# Side-chain choices in a minibinder for a bacterial transcriptional repressor

The target was a transcriptional repressor from a Clostridiales bacterium, possibly a single domain of it.

Target sequence: MRQPQSGLTAQEVYQQLRQDGVAIGRTTVYRAINHLCEQGALIQLPELYSGTDAPKRYQHRGQDSGHISVRCTGCGMIAALKCEAVSDFERHVKEDHGFRLLEEECLLPGLCQDCTNKT

The starting design was a helical minibinder of 72 residues.

Starting sequence: PEDIEKYFKAFERLLKKGDPILALIVFVAFAEEMKDEDPEKRKKILEKFLAAAEENGAEEIVEVAKKLLEDS

The two are predicted to dock like this:
């Protein structure tokens, strides 16, 4: 069975809420999505943005939104990176290159072991 | 006031479905519509939504909701 990992467009969120009997305006839904993205609770999926006209899709990032994470481009699984090697990399980037990484916005593309074996 | 109860019931249903995106959207959208309300009344109502999330074990939603209540 294929797992749903494509996320939802803002229009799909709005339509689903209407089907569930929730009377929230379209503009309010879009503002809520933008707010949640700014907070790191939702992520905008970059691989679904293959053209300038394609609708943006959003996925819930999960409970580890304050950490640099990897998203599997095959199945959508997200894993937070909490090890010392990543902390050392963040410190190196700050000290030697002058940038502070914004962890809640750092979502690296990758392939999990299962998807690597299938591709 | 009547809309509050309707939104709260929808929020609870979405929590039981396990749909974190829709539940979070409802919470944030409702908080935005309440921002012109009396701050004490707004806080009390939003805390009711938070308690429902805690009762349903939706820890991810609880964390986001607490952050939103503190920042607003």
């Amino acid at each position: 069975m294929r797992q749903p990992q494509s996320g939802l467009t803002a229009q799909e969120v709005y339509q689903q809420l209407r089907q569930d009997g929730v009377a929230i305006g379209r503009t309010t839904v879009y503002r809520a999505i933008n707010h949640l993205c700014e907070q790191g609770a939702l992520i905008q999926l970059p691989e679904l943005y293959s053209g300038t006209d394609a609708p943006k899709r959003y996925q819930h990032r999960g409970q580890d939104s304050g950490h640099i994470s990897v998203r599997c481009t095959g199945c959508g699984m997200i894993a937070a990176l909490k090890c010392e090697a990543v902390s050392d990399f963040e410190r190196h980037v700050k000290e030697d290159h002058g940038f502070r990484l914004l962890e809640e916005e750092c979502l690296l593309p990758g392939l999990c072991q299962d998807c690597t074996n299938k591709t | 006031p009547e809309d509050i109860e309707k939104y709260f019931k929808a929020f609870e249903r979405l929590l039981k479905k396990g749909d974190p995106i829709l539940a979070l959207i409802v919470f944030v959208a409702f908080a935005e519509e309440m921002k012109d309300e009396d701050p004490e009344k707004r806080k009390k109502i939003l805390e009711k939504f938070l308690a429902a999330a805690e009762e349903n074990g939706a820890e991810e939603i609880v964390e986001v909701a607490k952050k939103l209540l503190e920042d607003s």

The site on the target combined a largely hydrophobic helical surface (Val13, Leu17, Val29, Ala32, Ile33 and Leu36) with a loop bearing Val22 and Ile24. Asp20, Arg31, His35, Gln39 and the strand residue His60 supplied polar groups. The binder laid its second helix across this site, flanked by its first and fourth.

All structures and binding changes described here were computed, and none was measured in the lab. Each variant carried mutations in the binder and was compared with the baseline, the best design up to that point.

## 1. Positions 20 and 25

With leucine in place of Pro20 and valine in place of Ile25, predicted affinity improved over the starting design. Leu20 lay against the target's His60, as proline had. Ile25 had touched the target's Val13, Ala32, Ile33 and Leu36, whereas the smaller valine met Val13, Leu17 and Val29, and the binder's Val26 also reached Leu17. The helix may have settled better into the hydrophobic surface, though neither mutation was tested alone. This variant became the baseline.

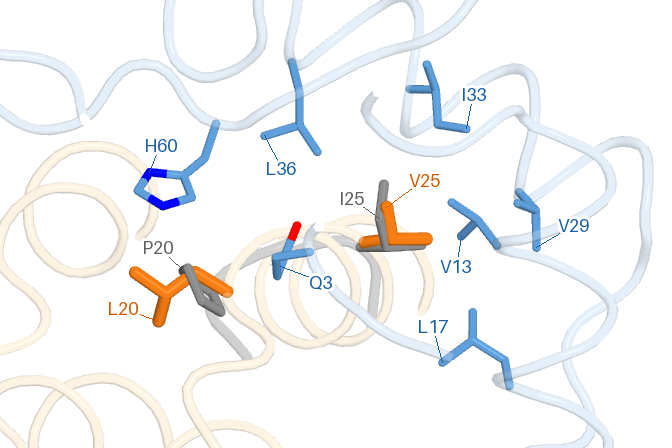
Valine in place of Ile25 and leucine in place of Pro20 near the target's Val13, Leu17, Val29 and His60, with old side chains gray, new ones orange and target residues blue. The close-ups each come from a single predicted structure, whose polar contacts are dashed; some don't hold up in repeat predictions, and the text doesn't count them.

## 2. Positions 2, 19, 24 and 32

Once methionine stood in place of Glu2, lysine in place of Asp19, serine in place of Leu24 and isoleucine in place of Glu32, the design became a tighter binder in the model. Lys19 formed a salt bridge with the target's Asp20, which aspartate could not do. Ser24 kept leucine's contact with the target's Leu36 and added a hydrogen bond to His60. Ile32 rested on the target's Arg31, where glutamate had found no steady partner, and Met2 remained free. Any of the new contacts could have helped, and all four mutations entered the baseline.

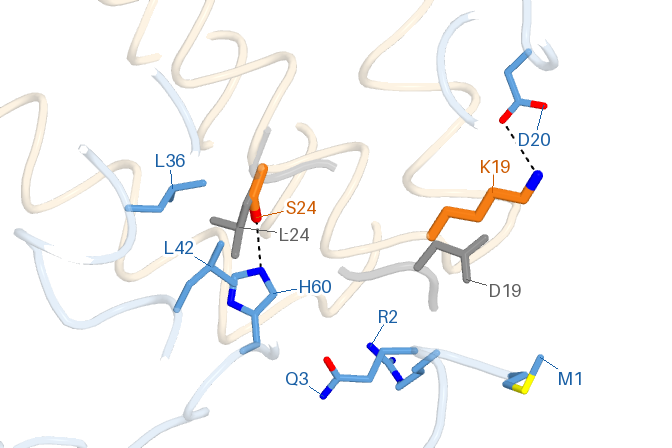
Serine in place of Leu24 and lysine in place of Asp19, with the target's Asp20, Leu36 and His60.

## 3. Positions 9 and 29

With glutamine in place of Lys9 and glycine in place of Ala29, the modelled grip neither tightened nor loosened. Position 9 had no steady contact either way. Alanine's methyl group had rested on the target's Ile24, which glycine only grazed, so that contact appeared dispensable. The baseline was kept.

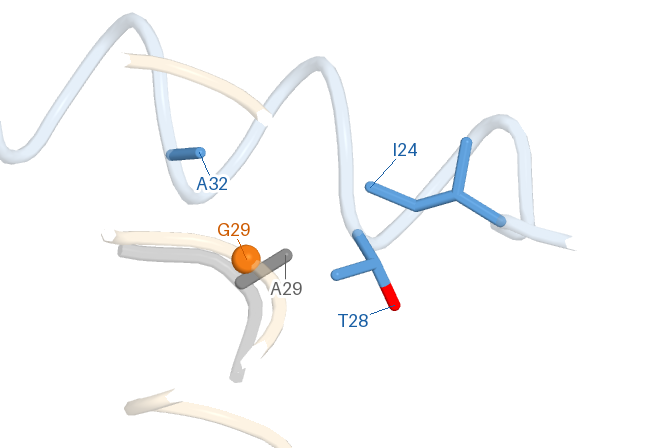
Glycine in place of Ala29, beside the target's Ile24, Thr28 and Ala32.

## 4. Positions 18, 21, 29 and 68

Methionine in place of Gly18, glutamine in place of Ile21, valine in place of Ala29 and threonine in place of Leu68 were predicted to weaken binding. Gln21 kept the contact with the target's Leu8 and added His60, Val29 reached the target's Thr28, Thr68 hydrogen-bonded to its Gln39, and Met18 brushed its Met1. However, the binder's Val25 and Ile32 lost the target's Val29 and Arg31, respectively. Peripheral gains may have come at the expense of central packing, and the variant was dropped.

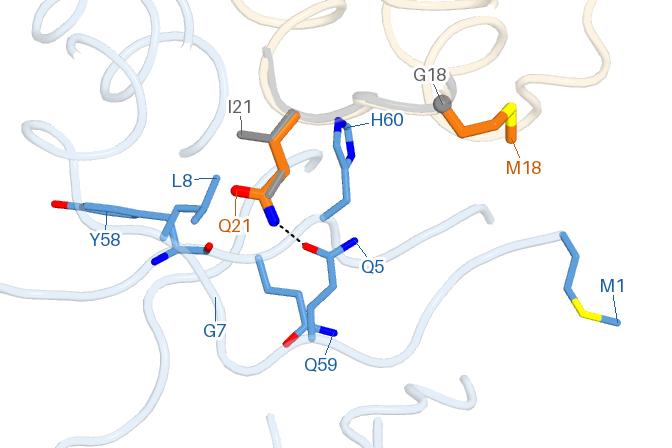
Glutamine in place of Ile21 and methionine in place of Gly18, near the target's Met1, Leu8 and His60.

## 5. Positions 14, 25, 28 and 32

The computed verdict on arginine in place of Leu14, glutamate in place of Val25, leucine in place of Val28 and tryptophan in place of Ile32 was greatly reduced binding. No reliable bound structure emerged, so the new contacts were unknown. Val25 had sat against the target's Val13 and Val29, and burying a carboxylate among such side chains is costly. Glu25 was therefore a plausible cause, although the three bulkier replacements could also have contributed. None was retained.

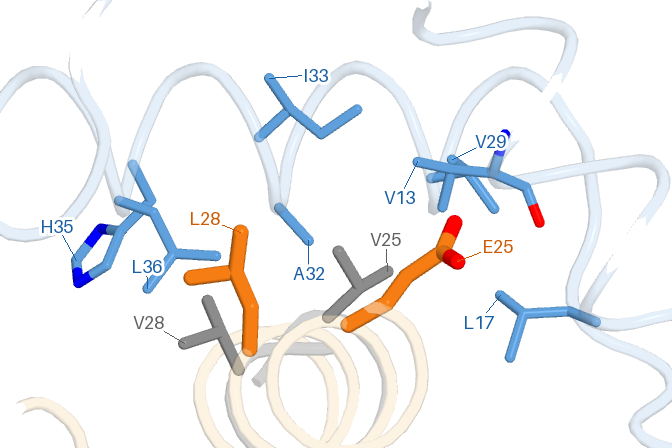
Glutamate in place of Val25 and leucine in place of Val28, laid onto the baseline's pose near the target's Val13, Val29, Ala32 and Leu36.

## 6. Positions 7 and 29

With tryptophan in place of Tyr7 and glutamate in place of Ala29, predicted binding held steady. Both new residues still touched the target's Ile24, and Glu29 added packing on Thr28 and a salt bridge with Arg31. An exposed salt bridge often gains little over contact with water, which may explain the result. The baseline stood.

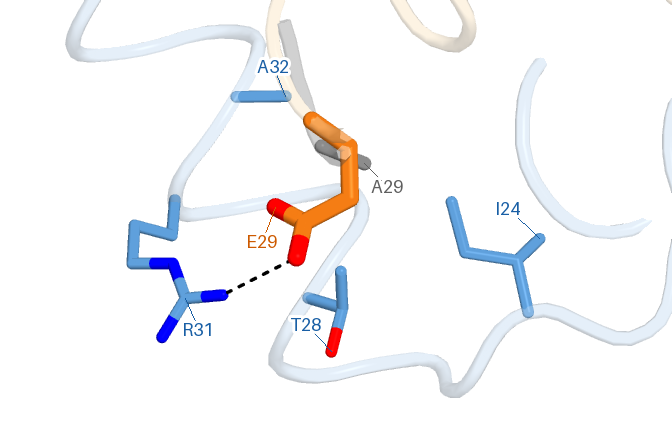
Glutamate in place of Ala29, with the target's Ile24, Thr28 and Arg31.

## 7. Positions 7, 22, 59 and 68

In silico, phenylalanine in place of Tyr7, arginine in place of Leu22, leucine in place of Glu59 and isoleucine in place of Leu68 left affinity on par with the baseline. Arg22 gave up the target's Val13 but still lay along Gln16 and Leu17, hydrogen-bonding to Gln16 and pairing with Asp20. The binder's Lys19 lost its own bridge to that aspartate, so the changes may have cancelled. Phe7 stayed on the target's Ile24, and positions 59 and 68 remained marginal. Nothing was carried forward.

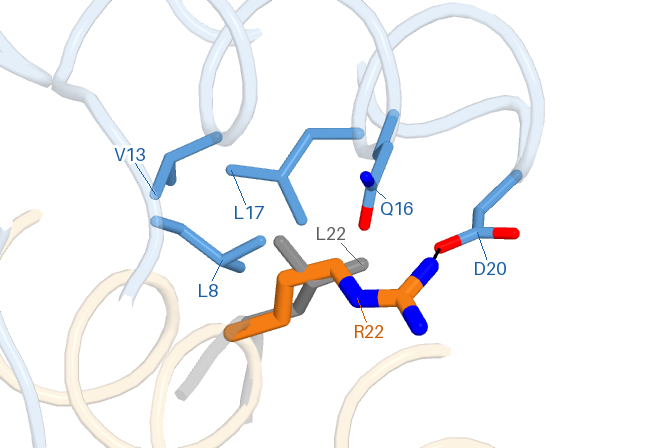
Arginine in place of Leu22, among the target's Val13, Gln16, Leu17 and Asp20.

## 8. Positions 14, 28, 59 and 68

With valine in place of Leu14, methionine in place of Val28, tyrosine in place of Glu59 and phenylalanine in place of Leu68, the modelled binder became neither tighter nor weaker. Met28 covered the same target residues as valine (Ala32, His35 and Leu36), and Val14 still touched the target's Asp20. Tyr59 leaned on the target's Gln63, while Phe68 only skimmed Gln39. The extra bulk apparently found little more to bury, and the baseline remained.

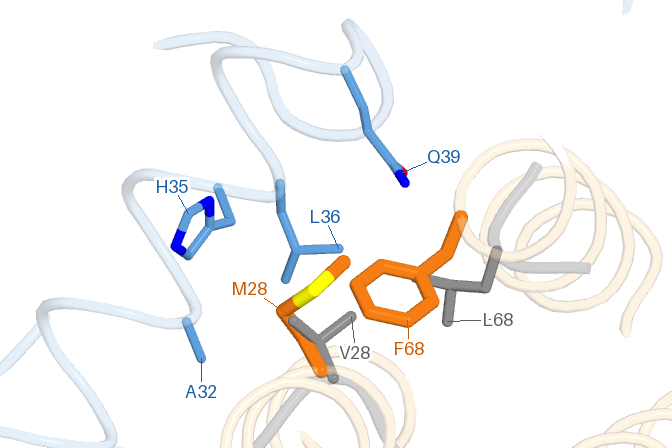
Methionine in place of Val28 and phenylalanine in place of Leu68, beside the target's Ala32, His35, Leu36 and Gln39.

## 9. Positions 13 and 64

With phenylalanine in place of Arg13 and isoleucine in place of Val64, the predicted grip stayed about the same. Phe13 traded a hydrogen bond to the backbone of the target's Asp20 for packing against that residue. Ile64 kept the target's Leu36 and extended to Ala41. Both positions seemed permissive, and neither mutation was adopted.

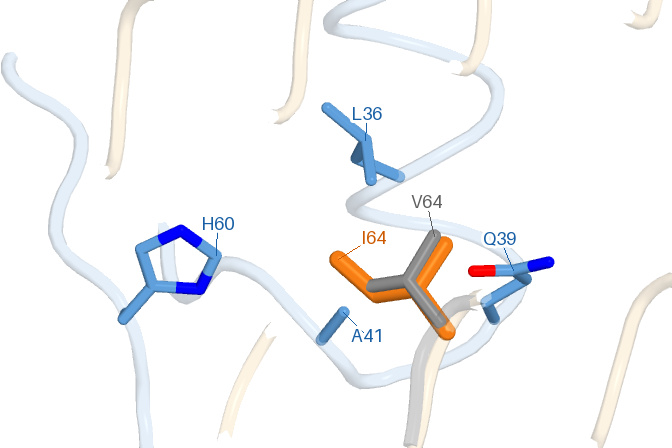
Isoleucine in place of Val64, near the target's Leu36 and Ala41.

## 10. Positions 3, 14, 58 and 59

Serine in place of Asp3, asparagine in place of Leu14, glutamate in place of Ala58 and proline in place of Glu59 were expected to leave binding unchanged. Asn14 made only glancing contact with the target's Leu17 and Asp20, and Ser3 and Pro59 had no steady partners. Glu58 gained a salt bridge with the target's Arg2, while the binder's Lys19 lost its bridge to Asp20. These exchanges at the rim seemed to matter little, so the baseline was kept.

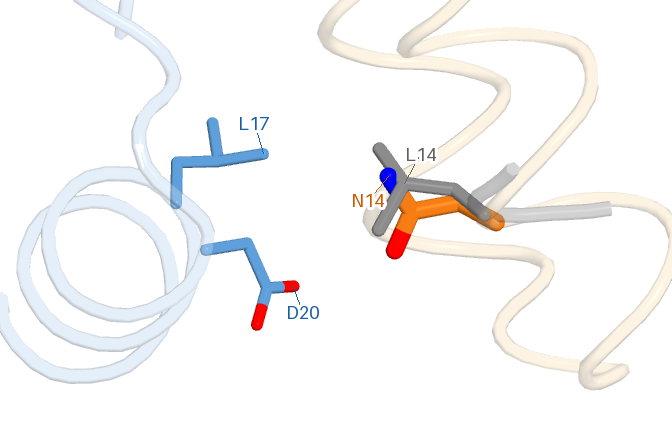
Asparagine in place of Leu14, next to the target's Leu17 and Asp20.

## 11. Positions 14 and 68

For histidine in place of Leu14 and tyrosine in place of Leu68, the computed verdict was unchanged binding. His14 hydrogen-bonded to the target's Asp20, where leucine had simply packed, and Tyr68 hydrogen-bonded to the target's His35. Meanwhile the binder's Arg13 and Lys19 both let go of Asp20, suggesting that donors there substituted for one another. The variant was set aside.

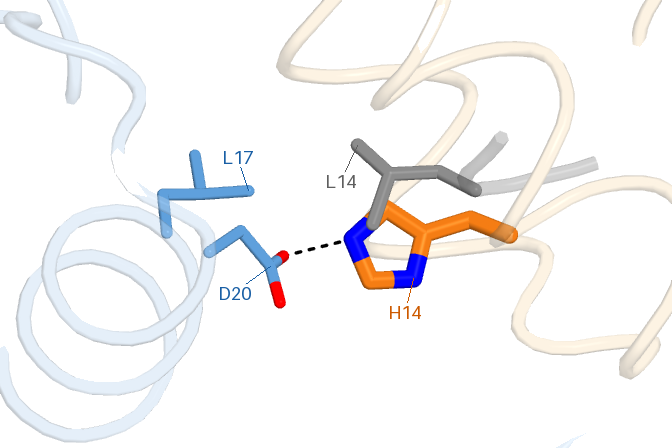
Histidine in place of Leu14, with the target's Leu17 and Asp20.

## 12. Positions 28 and 64

With serine in place of Val28 and serine in place of Val64, binding held level in the model. Ser28 lost the target's His35 but stayed on Ala32 and Leu36, and it hydrogen-bonded to the Ala32 backbone. Ser64 retained only a light touch on the target's Leu36. Neither valine appeared essential, though both stayed in the baseline.

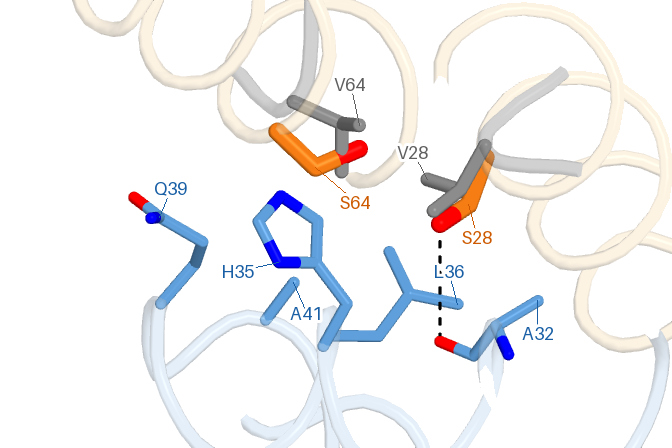
Serine in place of both Val28 and Val64, near the target's Ala32, His35, Leu36 and Ala41.

## 13. Positions 14, 21, 25 and 67

Predicted affinity declined with methionine in place of Leu14, serine in place of Ile21, isoleucine in place of Val25 and valine in place of Lys67. Ser21 exchanged packing on the target's Leu8 for a hydrogen bond to the His60 backbone. Ile25 shifted away from the target's Val29 toward Ile33, Leu36 and Leu42, and the binder's Ser24 lost its hydrogen bond to His60. Met14 added the target's Leu17, and Val67 stayed on Gln39. Variants 1 and 4 made positions 25 and 21 the likelier causes, without separating them. The baseline stood.

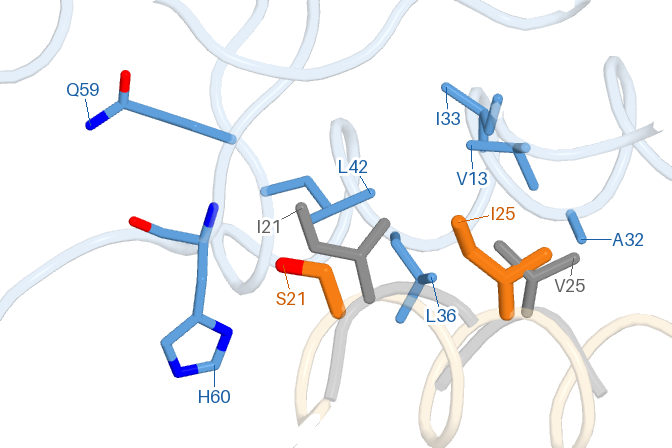
Isoleucine in place of Val25 and serine in place of Ile21, with the target's Val13, Ile33, Leu36, Leu42 and His60.

## 14. Positions 22, 28, 59 and 68

Once tyrosine stood in place of Leu22, leucine in place of Val28, aspartate in place of Glu59 and histidine in place of Leu68, the design became a weaker binder in silico. Tyr22 reached the target's Leu8 but left Leu17, which both leucine and arginine had held, so a rigid ring may have fitted poorly. Leu28 kept valine's partners, although it had also been present in variant 5 and could not be cleared. Asp59 and His68 made no steady contact. The variant was discarded.

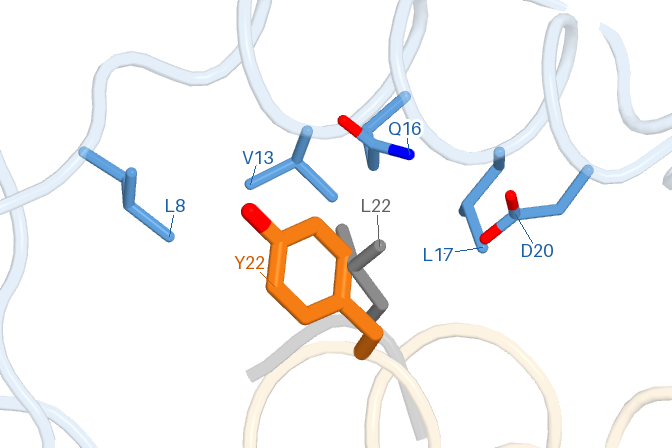
Tyrosine in place of Leu22, among the target's Leu8, Val13, Gln16 and Leu17.

## 15. Positions 14 and 17

With methionine in place of Leu14 and arginine in place of Lys17, the computed grip was neither firmer nor looser. Met14 again added the target's Leu17, while Arg17 failed to keep lysine's salt bridge with the target's Asp20. Either both effects were small or they offset each other. The baseline was retained.

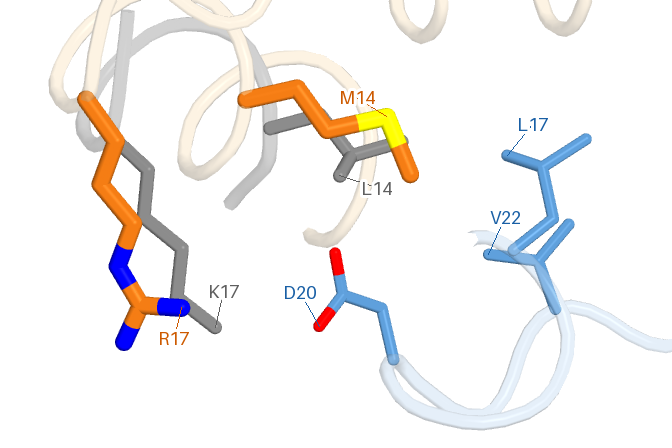
Methionine in place of Leu14 and arginine in place of Lys17, near the target's Leu17, Asp20 and Val22.

## 16. Positions 26, 29, 59 and 68

Isoleucine in place of Val26, leucine in place of Ala29, valine in place of Glu59 and arginine in place of Leu68 were predicted to weaken binding. Ile26 moved from the target's Ile24 to Leu17 and Val22, and Leu29 added the target's Thr28. Val59 touched the target's Gln63, and Arg68 remained marginal. The binder's Val25 lost both Val13 and Val29 of the target, and Tyr7 lost Ile24. Branched bulk may have propped the helix away, much as in variant 4. The mutations were dropped.

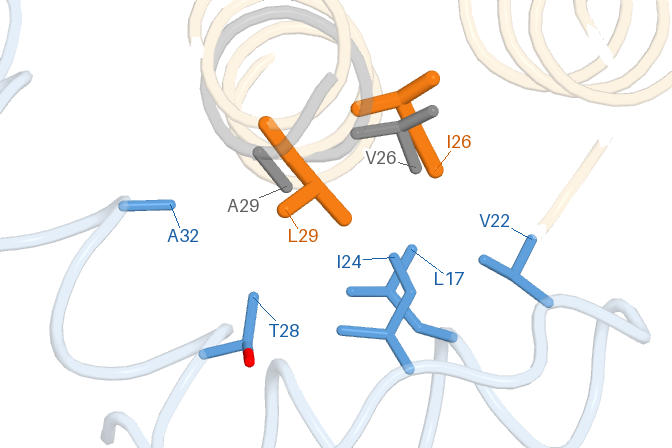
Leucine in place of Ala29 and isoleucine in place of Val26, with the target's Leu17, Val22, Ile24 and Thr28.

## 17. Positions 15, 33, 60 and 67

The modelled verdict on valine in place of Leu15, aspartate in place of Glu33, valine in place of Glu60 and tyrosine in place of Lys67 was improved binding. Val60 lay against the target's His60 and Tyr67 against its Gln39, as their predecessors had, while Val15 and Asp33 had no steady partners. Uncharged side chains may have been easier to bury, but the contacts did not explain the gain. All four mutations joined the baseline.

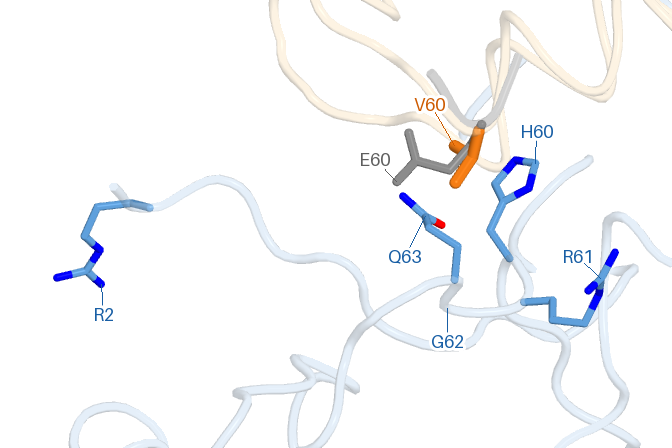
Valine in place of Glu60, beside the target's His60, Arg61 and Gln63.

## 18. Positions 13, 20, 28 and 67

With asparagine in place of Arg13, methionine in place of Leu20, alanine in place of Val28 and leucine in place of Tyr67, predicted binding held steady. Asn13 lost the hydrogen bond to the target's Asp20, and Met20 only brushed the target's His60, to which the Leu20 backbone had been hydrogen-bonded. Ala28 kept the target's Ala32 and Leu36 but not His35, and Leu67 moved from the target's Gln39 to Ala41. The contacts did not show why these losses cost so little. The baseline was kept.

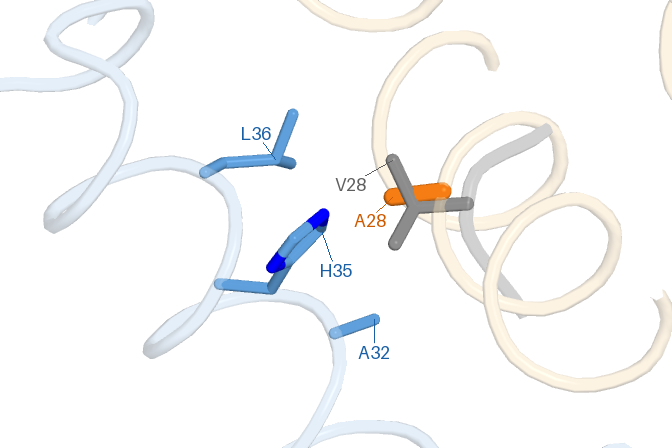
Alanine in place of Val28, near the target's Ala32, His35 and Leu36.

## What the predictions favored

The best design was variant 17, which included the mutations of variants 1 and 2. It was predicted to bind far better than the starting design, with a confidently modelled interface.

Final sequence: PMDIEKYFKAFERLVKKGKLILASVVFVAFAIDMKDEDPEKRKKILEKFLAAAEENGAEVIVEVAKYLLEDS

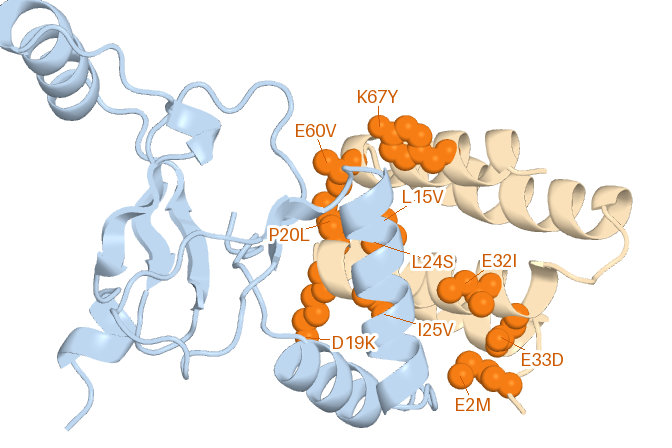
The whole final complex, with the target pale blue, the binder pale orange and side chains that differ from the start as orange spheres.

The predictions favored a binder whose second helix carried the interface with modest hydrophobic side chains. These were Ile21 on the target's Leu8, Leu22 on Val13, Gln16 and Leu17, Val25 on Val13 and Val29, and Val26 on Leu17 and Ile24. Binder position 28, facing the target's Ala32 and Leu36, accepted valine, alanine, serine or methionine, and position 22 also tolerated arginine.

Around this core, the favored design offered Ser24 as a hydrogen-bond partner for the target's His60, Ile32 against Arg31 and His35, and uncharged Val60 and Tyr67 against His60 and Gln39. Each arrived with other mutations, so its own contribution remained uncertain. Donors near the target's Asp20 suited the site but seemed interchangeable, and extra polar contacts at the rim did not reliably help.

The predictions argued most strongly against the combination that put a charge at binder position 25. More tentatively, they disfavored polar residues at 21, an aromatic ring at 22, isoleucine at 25 or 26, leucine at 28, and valine or leucine at 29.